# Mutating an antibody Fv against a Fictibacillus sporulation protein

Target, a sporulation protein from Fictibacillus: MLKKCMSLFKLGQATIDLKLDSYELKPGENVNGFFLLKGRWMKQIIKRLECDLIVQNQEDKTERMIESVTTIYMSKELTPDGSIEIPMSYQLPDDLISSSPTVTYRLQTRLICDKSRCVDHDEITICG

Starting Fv, heavy-chain and light-chain variable domains: VH: EVQLVQSGAEVKKPGSSVKVSCKASGGTFNHYSFSWVRQAPGQGLEWMGVIIPSRDRTNYAQKFQGRVTITADESTSTAYMELSSLRSEDTAVYYCARDFLLLPYGGFVYWGQGTLVTVSS VL: NFMLTQPHSVSESPGKTVTISCTRSSGSINRLYLQWYQQRPGSAPTTVIYEGSNRFSGVPDRFSGSIDSSSNSASLTISGLKTEDEADYYCQSGDKSSKTVVFGGGTKLTVL

The predicted pose of the binder on its target:
């Protein structure tokens, strides 16, 4: 265990993961997948889910939000050991440059609950 | 540090063409898009068009379609704007502007110093 | 294609707060494509606010930006006005579907 000082409340919080049908994509392509929200031993009320497309310049470590992929407002209880799948469909901008060692893309997903926030990062590769 | 350095002022006759250069430094040229914006004396800012060098794509404001040509040379990190069939109404300061990383229709973070083009008979 | 409408001029006293509006005529305002620039006479524009509400490096925190989706407008708010804030202010937005960039007509801020 790298860090024992994590609070037990963080270990009991929900998790969020984005599952894509493909992680190698082309500009302008429809991206399909789903968000997987999993409960832990703490009950939480989900308030919203935000997903954003981020580009990073590895030369200077700057990054920028290209656009919001989706924002979903809700008021749902996530029970212990429960899960929720939320479908996602998103059309990539058609003017993206290809991924390279110096230009990288990710989808950043934030799950905002009544007492916590979870973040997930999913790298994607823009081909061609 | 990011800099956009433009070519010097020009005086042109009606009917001629002008080509303004914009030398970019700081960062990888093909990571960005470059726009041209002009401002006539006492007037507001007017977007002319953009080039996305990595995609070899240009888009022009409708007002300038057919008269403006925007180009880029990656090897010299330079963007160019050529405006043809000049009229007295084209007298303006012409700015190049570098867009945010990979977002060509977004905001301009860095601006060139401007190039005054005077069109007079 | 769309227009961004700003008031032609606004004025306010030092120490007070001013708000400059920017209303999009058609299509929804997209925060990520909404910027504010300051331009002093004889100078190139400089970025004040990008992505609707983010201050550019070196911009005082008395400058703030916001979006009101219900009125399809953006606002630049300058609190604690100083005489050096006197300038022209432009909002700007892009539209990826139409592949265009539009500036507002500009607002002359006078600090009296």
């Amino acid at each position: 265990m790298l860090k024992k000082c994590m609070s037990l409340f963080k270990l009991g919080q929900a998790t969020i993961d984005l599952k894509l049908d493909s992680y190698e994509l082309k500009p302008g392509e429809n991206v399909n997948g789903f968000f997987l929200l999993k409960g832990r031993w703490m009950k939480q009320i989900i308030k919203r889910l935000e997903c954003d497309l981020i580009v990073q310049n590895q030369e200077d470590k700057t990054e920028r939000m290209i656009e919001s992929v989706t924002t979903i407002y809700m008021s749902k209880e996530l029970t212990p050991d429960g899960s929720i799948e939320i479908p996602m469909s998103y059309q990539l901008p058609d003017d993206l440059i290809s991924s390279s060692p110096t230009v990288t893309y990710r989808l950043q997903t934030r799950l905002i609950c009544d007492k916590s926030r979870c973040v997930d990062h999913d790298e994607i590769t823009i081909c061609g | 540090e990011v800099q956009l350095v433009q070519s010097g002022a020009e005086v042109k006759k009606p009917g001629s063409s002008v080509k303004v250069s914009c030398k970019a430094s700081g960062g990888t040229f093909n990571h960005y898009s470059f726009s041209w914006v002009r401002q006539a004396p006492g007037q507001g800012l007017e977007w002319m068009g953009v080039i996305i060098p990595s995609r070899d794509r240009t888009n022009y404001a409708q007002k300038f379609q057919g008269r403006v040509t925007i180009t880029a040379d990656e090897s010299t990190s330079t963007a160019y704007m050529e405006l043809s069939s000049l009229r007295s109404e084209d007298t303006a300061v012409y700015y190049c502007a570098r867009d945010f990383l990979l977002l060509p229709y977004g905001g301009f973070v860095y601006w060139g110093q401007g190039t005054l083009v005077t069109v007079s008979s | 294609n769309f227009m961004l409408t700003q008031p032609h001029s606004v004025s306010e006293s030092p120490g007070k707060t001013v708000t400059i509006s920017c209303t999009r005529s058609s299509g929804s305002i997209n925060r990520l494509y909404l910027q504010w620039y300051q331009q002093r006479p004889g100078s190139a524009p400089t970025t004040v606010i990008y992505e609707g509400s983010n201050r550019f490096s070196g911009v005082p925190d008395r400058f703030s930006g916001s979006i009101d989706s219900s009125s399809n407008s953006a606002s630049l708010t300058i609190s604690g006005l100083k005489t050096e804030d006197e300038a022209d202010y432009y909002c700007q937005s892009g539209d990826k579907s139409s592949k265009t960039v539009v500036f507002g007509g500009g607002t002359k801020l006078t600090v009296l």

The site combines a hydrophobic patch (target Val55, Ile66, Ile97 and Val103) with polar and charged neighbours, including Asn57, Glu59, Arg64, Glu67 and the acidic loop pair Asp94 and Asp95. In the starting design, heavy-chain CDR-H3 covers the patch while surrounding loops supply hydrogen bonds and salt bridges.

All structures and outcomes here are computed predictions, and none comes from an assay. Numbering is sequential along each chain. Each round is compared with the working design, the best one up to that point.

## 1. Heavy-chain Gly27Tyr and Leu101Asp

Gly27Tyr with Leu101Asp is predicted to reduce binding. In CDR-H3, Leu101 rests against target Val55 and Asn57, while Gly27 in CDR-H1 only grazes target Glu59. The variant cannot be placed reliably on the target. A carboxylate beside Val55 would plausibly be costly to desolvate, but the bulky tyrosine may also contribute. Neither mutation is kept.

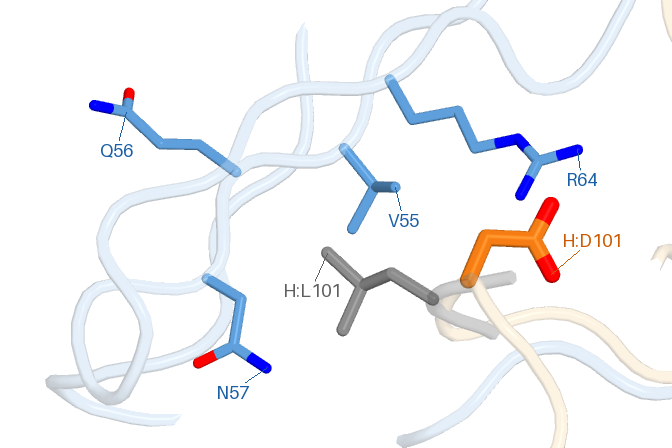
Heavy-chain Leu101Asp, with the old side chain in gray, the new one in orange, and target Val55, Gln56, Asn57 and Arg64 in blue. Each close-up shows one of several predicted models, with close polar atoms joined by dashes; the text follows the consensus of the predictions, so the two can differ.

## 2. Heavy-chain Phe100Val and Leu102Pro

The computed outcome for Phe100Val with Leu102Pro, both in CDR-H3, is a gain in binding. Phe100 lies against target Arg64, whereas valine only brushes Asn57, Thr62 and Arg64. Proline retains the leucine's contacts with target Ile97 and Val103 and adds Val55.

Elsewhere, heavy-chain Ile52 meets target Ile97, heavy-chain Arg55 hydrogen-bonds to target Ser98, and light-chain Tyr33 bonds to the backbone of target Ile66. Proline may stiffen the loop in a suitable shape, although its effect is not isolated. Both mutations enter the working design.

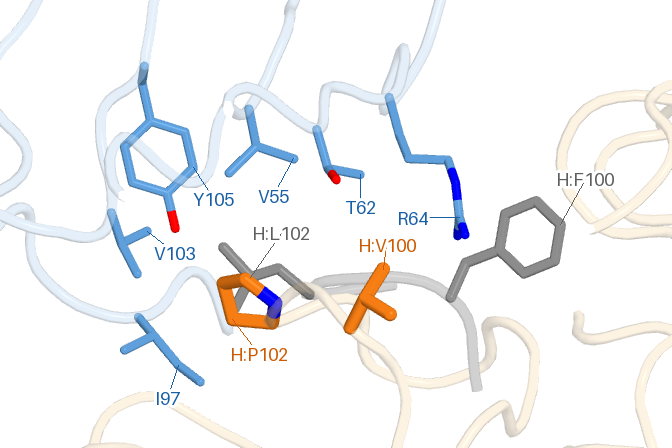
Heavy-chain Leu102Pro and Phe100Val beside target Val55, Thr62, Arg64, Ile97 and Val103.

## 3. Heavy-chain Ile52Arg and Arg57Gly

For Ile52Arg with Arg57Gly, the prediction is much worse binding. In CDR-H2, Ile52 sits against target Asp95 and Ile97, and Arg57 lightly touches target Asp94. No dependable pose emerges for the variant. Despite the nearby acids, arginine may suit the nonpolar contact at position 52 poorly, and glycine may loosen the loop. Both are discarded.

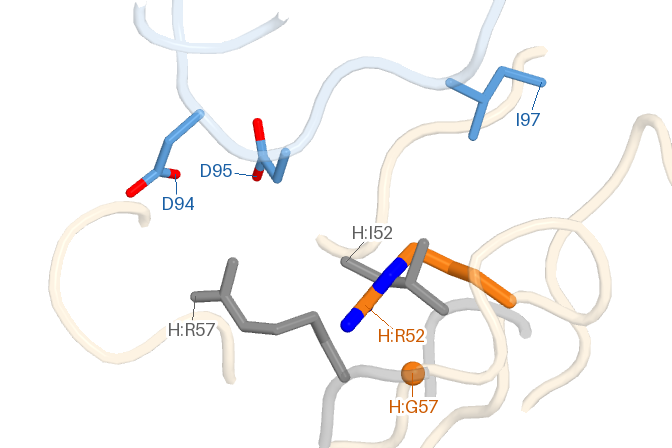
Heavy-chain Ile52Arg and Arg57Gly near target Asp94, Asp95 and Ile97.

## 4. Heavy-chain Val100Phe and Pro102Leu, light-chain Lys99Asn

Val100Phe, Pro102Leu and Lys99Asn together are expected to make a looser binder. The heavy-chain mutations restore the starting CDR-H3, replacing the lightly engaged valine and the proline that meets target Val55, Ile97 and Val103. The CDR-L3 mutation removes the charge that pairs with target Asp94. The new contacts are uncertain, but the result agrees with round 2. The working design stands.

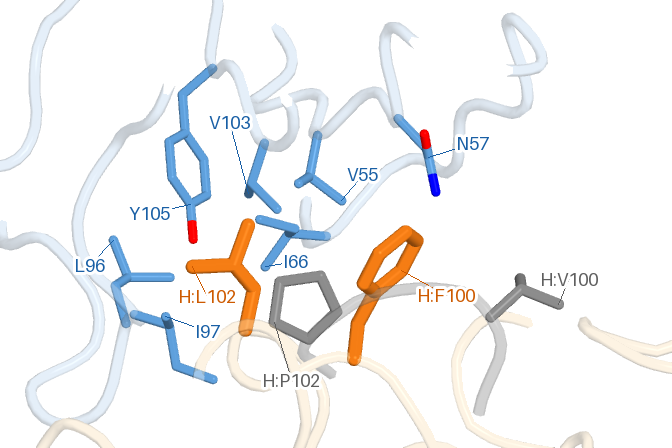
Heavy-chain Pro102Leu and Val100Phe, overlaid on the earlier pose, with target Val55, Asn57, Ile97 and Val103.

## 5. Heavy-chain His31Arg, Pro102Tyr and Pro104Arg

Incorporating His31Arg, Pro102Tyr and Pro104Arg sharply reduces predicted affinity. His31 in CDR-H1 contacts target Ser100 and Val103. In CDR-H3, Pro102 occupies the hydrophobic patch and Pro104 skims target Asp95. Replacing both prolines with large residues could disturb the loop's shape, but without a trustworthy pose this remains an inference. None is retained.

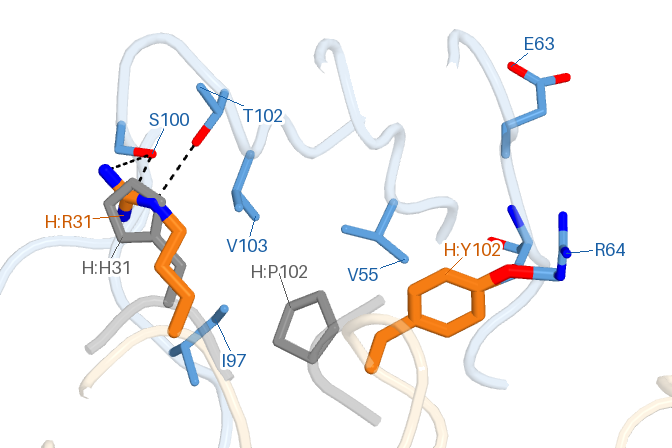
Heavy-chain Pro102Tyr and His31Arg among target Val55, Arg64, Ile97, Ser100 and Val103.

## 6. Heavy-chain Arg55Met

Arg55Met is predicted to enhance binding. This CDR-H2 arginine touches target Pro27 and hydrogen-bonds to Ser98 and the backbones of Leu96 and Gly128. Methionine gives these up and lies against target Asp95. The contacts alone do not explain the gain, though the arginine's bonds may scarcely repay the cost of desolvating its charge. Met55 is carried forward.

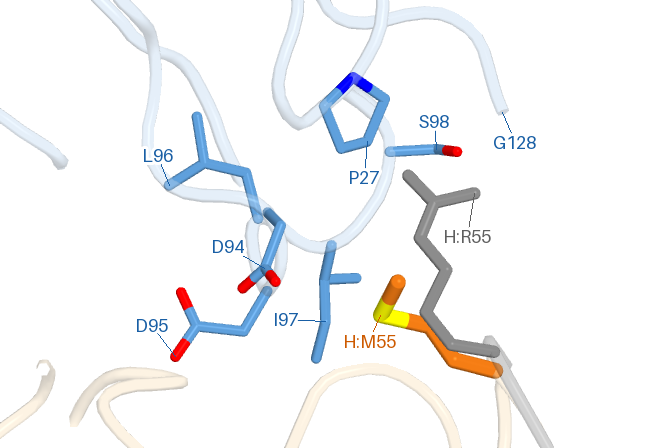
Heavy-chain Arg55Met with target Pro27, Asp95, Leu96, Ser98 and Gly128.

## 7. Heavy-chain Pro102Leu and light-chain Leu32Lys

The modelled outcome for Pro102Leu with Leu32Lys is a large loss of binding. Pro102 contacts target Val55 and Ile97, and Leu32 in CDR-L1 leans on target Met65 and Glu67. The variant's placement is unresolved. Leucine may relax CDR-H3, while lysine may sacrifice nonpolar contact with Met65 even though Glu67 offers an opposite charge. Both are dropped.

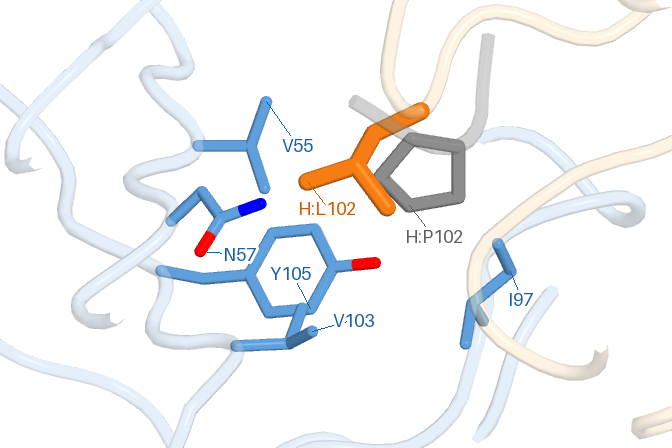
Heavy-chain Pro102Leu beside target Val55, Asn57, Ile97 and Val103.

## 8. Heavy-chain Leu103His and light-chain Tyr33Leu

Leu103His with Tyr33Leu comes out far worse in predicted binding. Leu103 in CDR-H3 lies against target Arg64 and Ile66, and Tyr33 in CDR-L1 both touches Ile66 and hydrogen-bonds to its backbone. No reliable complex is obtained. Histidine is more polar than leucine, and leucine lacks tyrosine's hydroxyl, so both mutations could weaken the hold on this strand. The working design is unchanged.

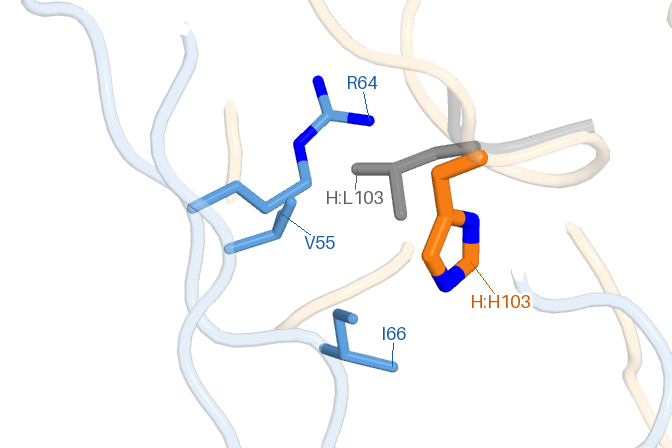
Heavy-chain Leu103His near target Val55, Arg64 and Ile66.

## 9. Heavy-chain Arg57Lys, Asp99Arg and Pro102Leu

Arg57Lys, Asp99Arg and Pro102Leu are expected to give a much looser binder. Arg57 forms a salt bridge and a backbone hydrogen bond with target Asp94, and Pro102 meets target Val55 and Ile97. Asp99 in CDR-H3 has no steady target contact. The variant has no well-defined pose. Reversing a charge and removing the proline might both reshape CDR-H3, but the effects cannot be separated. All are set aside.

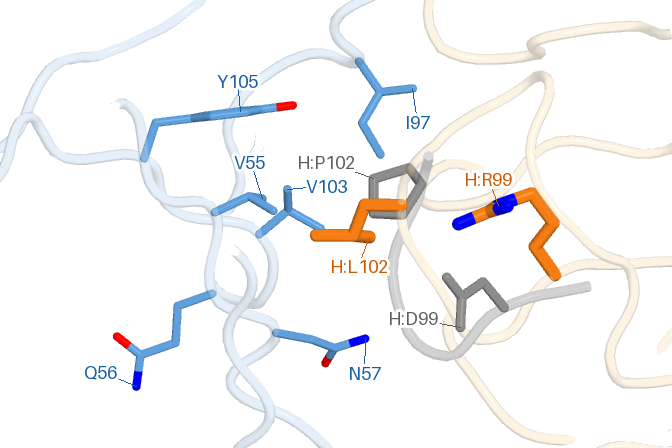
Heavy-chain Pro102Leu and Asp99Arg with target Val55, Asn57, Ile97 and Val103.

## 10. Heavy-chain Ile52Leu, Val100Phe and Val109Ala

Incorporating Ile52Leu, Val100Phe and Val109Ala greatly boosts predicted affinity. Where Val100 only skims the target, phenylalanine settles against Val55, Asn57, Ile97 and Val103. Heavy-chain position 52 shifts its contact from target Ile97 to Asp95. Position 109, at the end of CDR-H3, makes no steady target contact before or after.

Heavy-chain His31 gains a hydrogen bond to target Glu59 and contact with Ile97, and heavy-chain Asp99 forms a salt bridge with target Arg64. Heavy-chain Pro102 leaves target Ile97, heavy-chain Pro104 leaves target Asp95, and light-chain Tyr33 loses its backbone bond.

Unlike in round 4, Phe100 now accompanies Pro102, which may help direct the aromatic ring into the hydrophobic patch. The credit nevertheless belongs to the combination, and all three mutations join the working design.

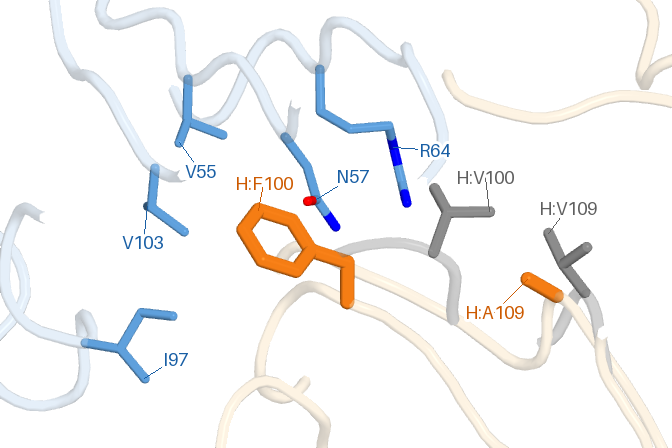
Heavy-chain Val100Phe and Val109Ala, with the old binder overlaid on the new pose, near target Val55, Asn57, Arg64, Ile97 and Val103.

## 11. Heavy-chain His31Arg, Met55Arg and Arg57Lys

His31Arg, Met55Arg and Arg57Lys are predicted to leave binding about the same. Arg31 trades the histidine's hydrogen bond to target Glu59 for bonds to Asn57 and Thr102, while touching Glu59, Ile97 and Val103. Arg55 exchanges contact with target Asp95 for bonds to the Leu96 and Gly128 backbones. Lys57 preserves the interactions with target Asp94, suggesting that either cation serves. Gains and losses may cancel, and the mutations are not adopted.

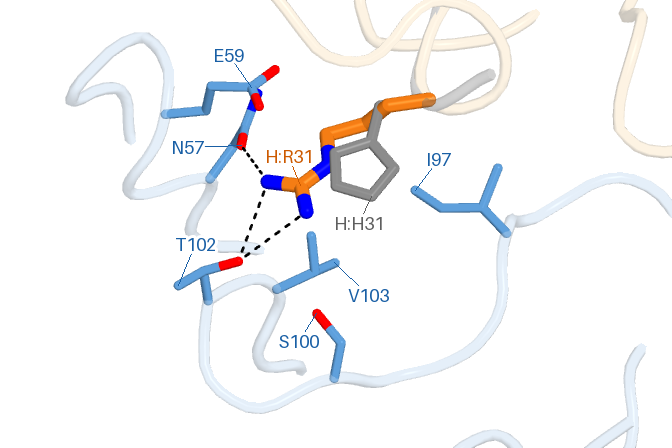
Heavy-chain His31Arg among target Asn57, Glu59, Ile97, Thr102 and Val103.

## 12. Heavy-chain Leu103His and light-chain Lys99Arg

The computed result of Leu103His with Lys99Arg is a large loss of binding. Position 103 swaps a glancing contact with target Asp95 for one with Ile66. Light-chain Lys99 bridges target Asp94 and Asp95, whereas arginine pairs only with Asp94. Heavy-chain Phe100 moves from target Val55 and Asn57 to Arg64, and heavy-chain Asp99 loses its salt bridge. This rearrangement may explain the loss, and either mutation could cause it. Neither is kept.

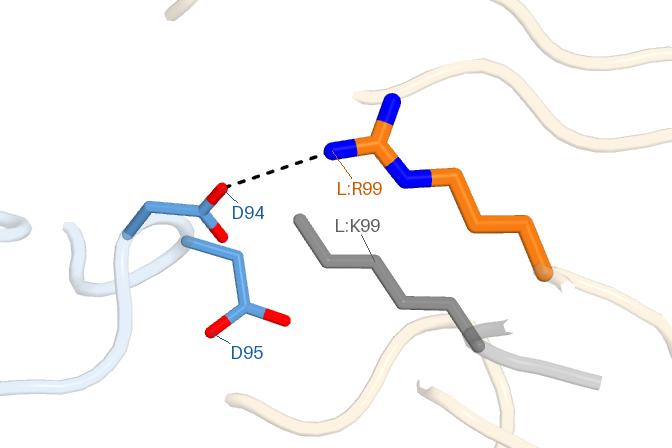
Light-chain Lys99Arg beside target Asp94 and Asp95.

## 13. Heavy-chain Leu103Ile, light-chain Asn30Asp and Lys99Arg

For Leu103Ile, Asn30Asp and Lys99Arg, predicted binding is far worse. Isoleucine engages target Arg64 and Ile66 in place of the leucine's faint touch on Asp95. Position 30 in CDR-L1 has no steady target contact in either form. As in round 12, light-chain Arg99 misses target Asp95, heavy-chain Phe100 leaves target Val55 and Asn57, and the heavy-chain Asp99 salt bridge disappears. The extra contact at position 103 apparently does not compensate, and the working design stays.

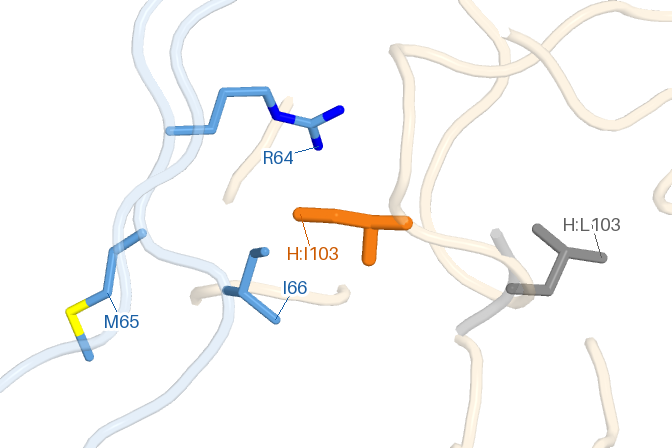
Heavy-chain Leu103Ile, with the old binder overlaid on the new pose, beside target Arg64, Met65 and Ile66.

## 14. Heavy-chain Tyr105His and Gly107Gln

Tyr105His with Gly107Gln, both in CDR-H3, is expected to bind about as tightly as the working design. Tyrosine rests on target Ile66 and Pro93; histidine keeps only Ile66 but bonds to its backbone. Glutamine hydrogen-bonds to target Arg64, which glycine hardly reaches, and the heavy-chain Leu103 backbone bonds to target Asp95.

These additions appear to offset the lost heavy-chain Asp99 salt bridge and the lost contacts of heavy-chain Phe100 and Leu101 with target Ile97 and Ile66, respectively. The pair is not carried forward.

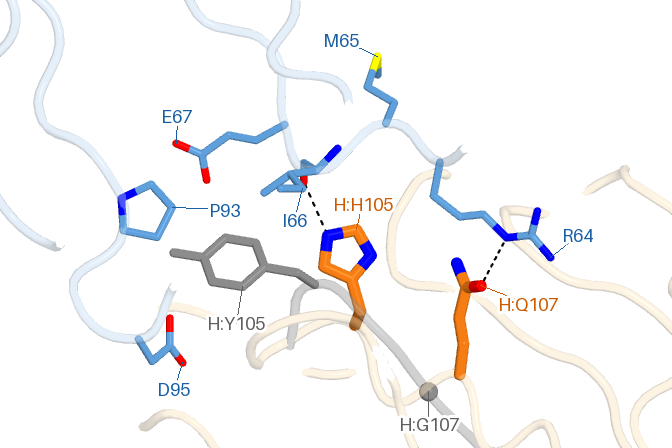
Heavy-chain Tyr105His and Gly107Gln with target Arg64, Ile66, Pro93 and Asp95.

## 15. Heavy-chain Pro102Lys

Incorporating Pro102Lys strongly reduces modelled affinity. Proline now lies against target Asp95, while lysine bonds to that residue's backbone and touches Ile97. The pose shifts, giving heavy-chain Phe100 and Leu101 backbone bonds to target Asn57 and Arg64. However, heavy-chain His31 loses its bond to target Glu59, and heavy-chain Arg57 releases target Asp94. This single mutation suggests that proline matters for positioning the wider interface. Pro102 remains.

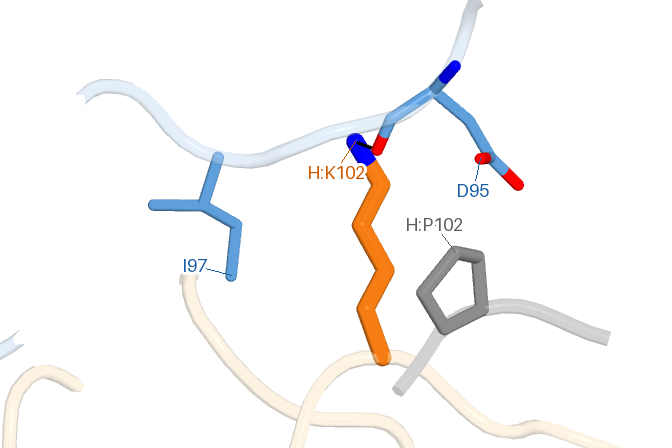
Heavy-chain Pro102Lys near target Asp95 and Ile97.

## 16. Heavy-chain Phe100Asn and Pro102Tyr

Phe100Asn with Pro102Tyr is predicted to reduce binding severely. A small polar amide replaces the ring covering target Val55, Asn57, Ile97 and Val103, and a bulky aromatic replaces the proline beside Asp95. The variant cannot be positioned with confidence, though lost hydrophobic contact and altered loop shape are both plausible causes. Neither mutation is retained.

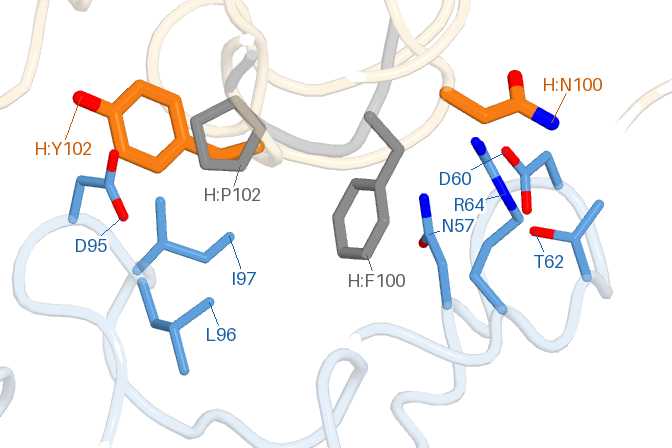
Heavy-chain Phe100Asn and Pro102Tyr, overlaid on the earlier pose, with target Asn57, Arg64, Asp95 and Ile97.

## The final design and what the target favors

The best design is that of round 10, predicted to bind far better than the start. It carries heavy-chain Ile52Leu, Arg55Met, Leu102Pro and Val109Ala, with position 100 back at phenylalanine.

Final Fv: VH: EVQLVQSGAEVKKPGSSVKVSCKASGGTFNHYSFSWVRQAPGQGLEWMGVILPSMDRTNYAQKFQGRVTITADESTSTAYMELSSLRSEDTAVYYCARDFLPLPYGGFAYWGQGTLVTVSS VL: NFMLTQPHSVSESPGKTVTISCTRSSGSINRLYLQWYQQRPGSAPTTVIYEGSNRFSGVPDRFSGSIDSSSNSASLTISGLKTEDEADYYCQSGDKSSKTVVFGGGTKLTVL

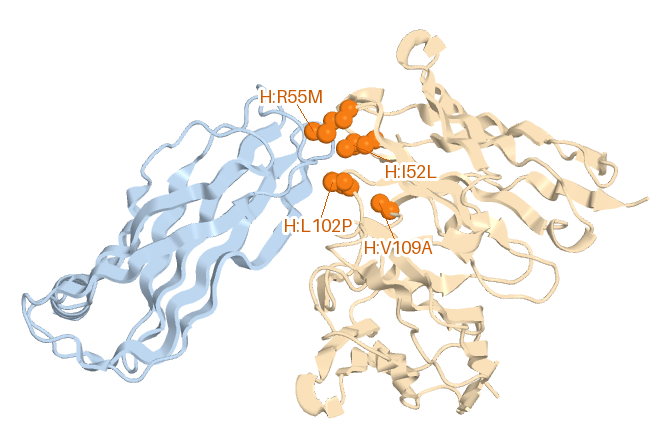
The final complex, with the target in pale blue, the binder in pale orange and side chains that differ from the start as orange spheres.

The predictions favor an aromatic ring at heavy-chain position 100, seated on target Val55, Ile97 and Val103, together with proline at 102. Heavy-chain Leu101 and Tyr105 and light-chain Leu32 extend this largely nonpolar contact along the target strand from Arg64 to Glu67. In CDR-H2, methionine is favored over arginine at 55 when changed alone, while Leu52, like Ala109 in CDR-H3, is supported only in combination.

Around this core, the models favor complementary polar groups. Heavy-chain Thr28, His31 and Tyr32 hydrogen-bond to target Glu59. A cation at heavy-chain 57 pairs with target Asp94, light-chain Lys99 with Asp94 and Asp95, and light-chain Lys96 with Glu67. Heavy-chain Asp99 and light-chain Glu51 balance target Arg64.

The predictions argue most directly against replacing heavy-chain Pro102. On evidence from combined mutations, they also disfavor small polar or acidic residues at heavy-chain 100 and 101, arginine at 52 with glycine at 57, and substitution of heavy-chain Leu103 or light-chain Lys99. Added hydrogen bonds do not by themselves raise predicted affinity; how CDR-H3 sits on the hydrophobic patch appears to matter more.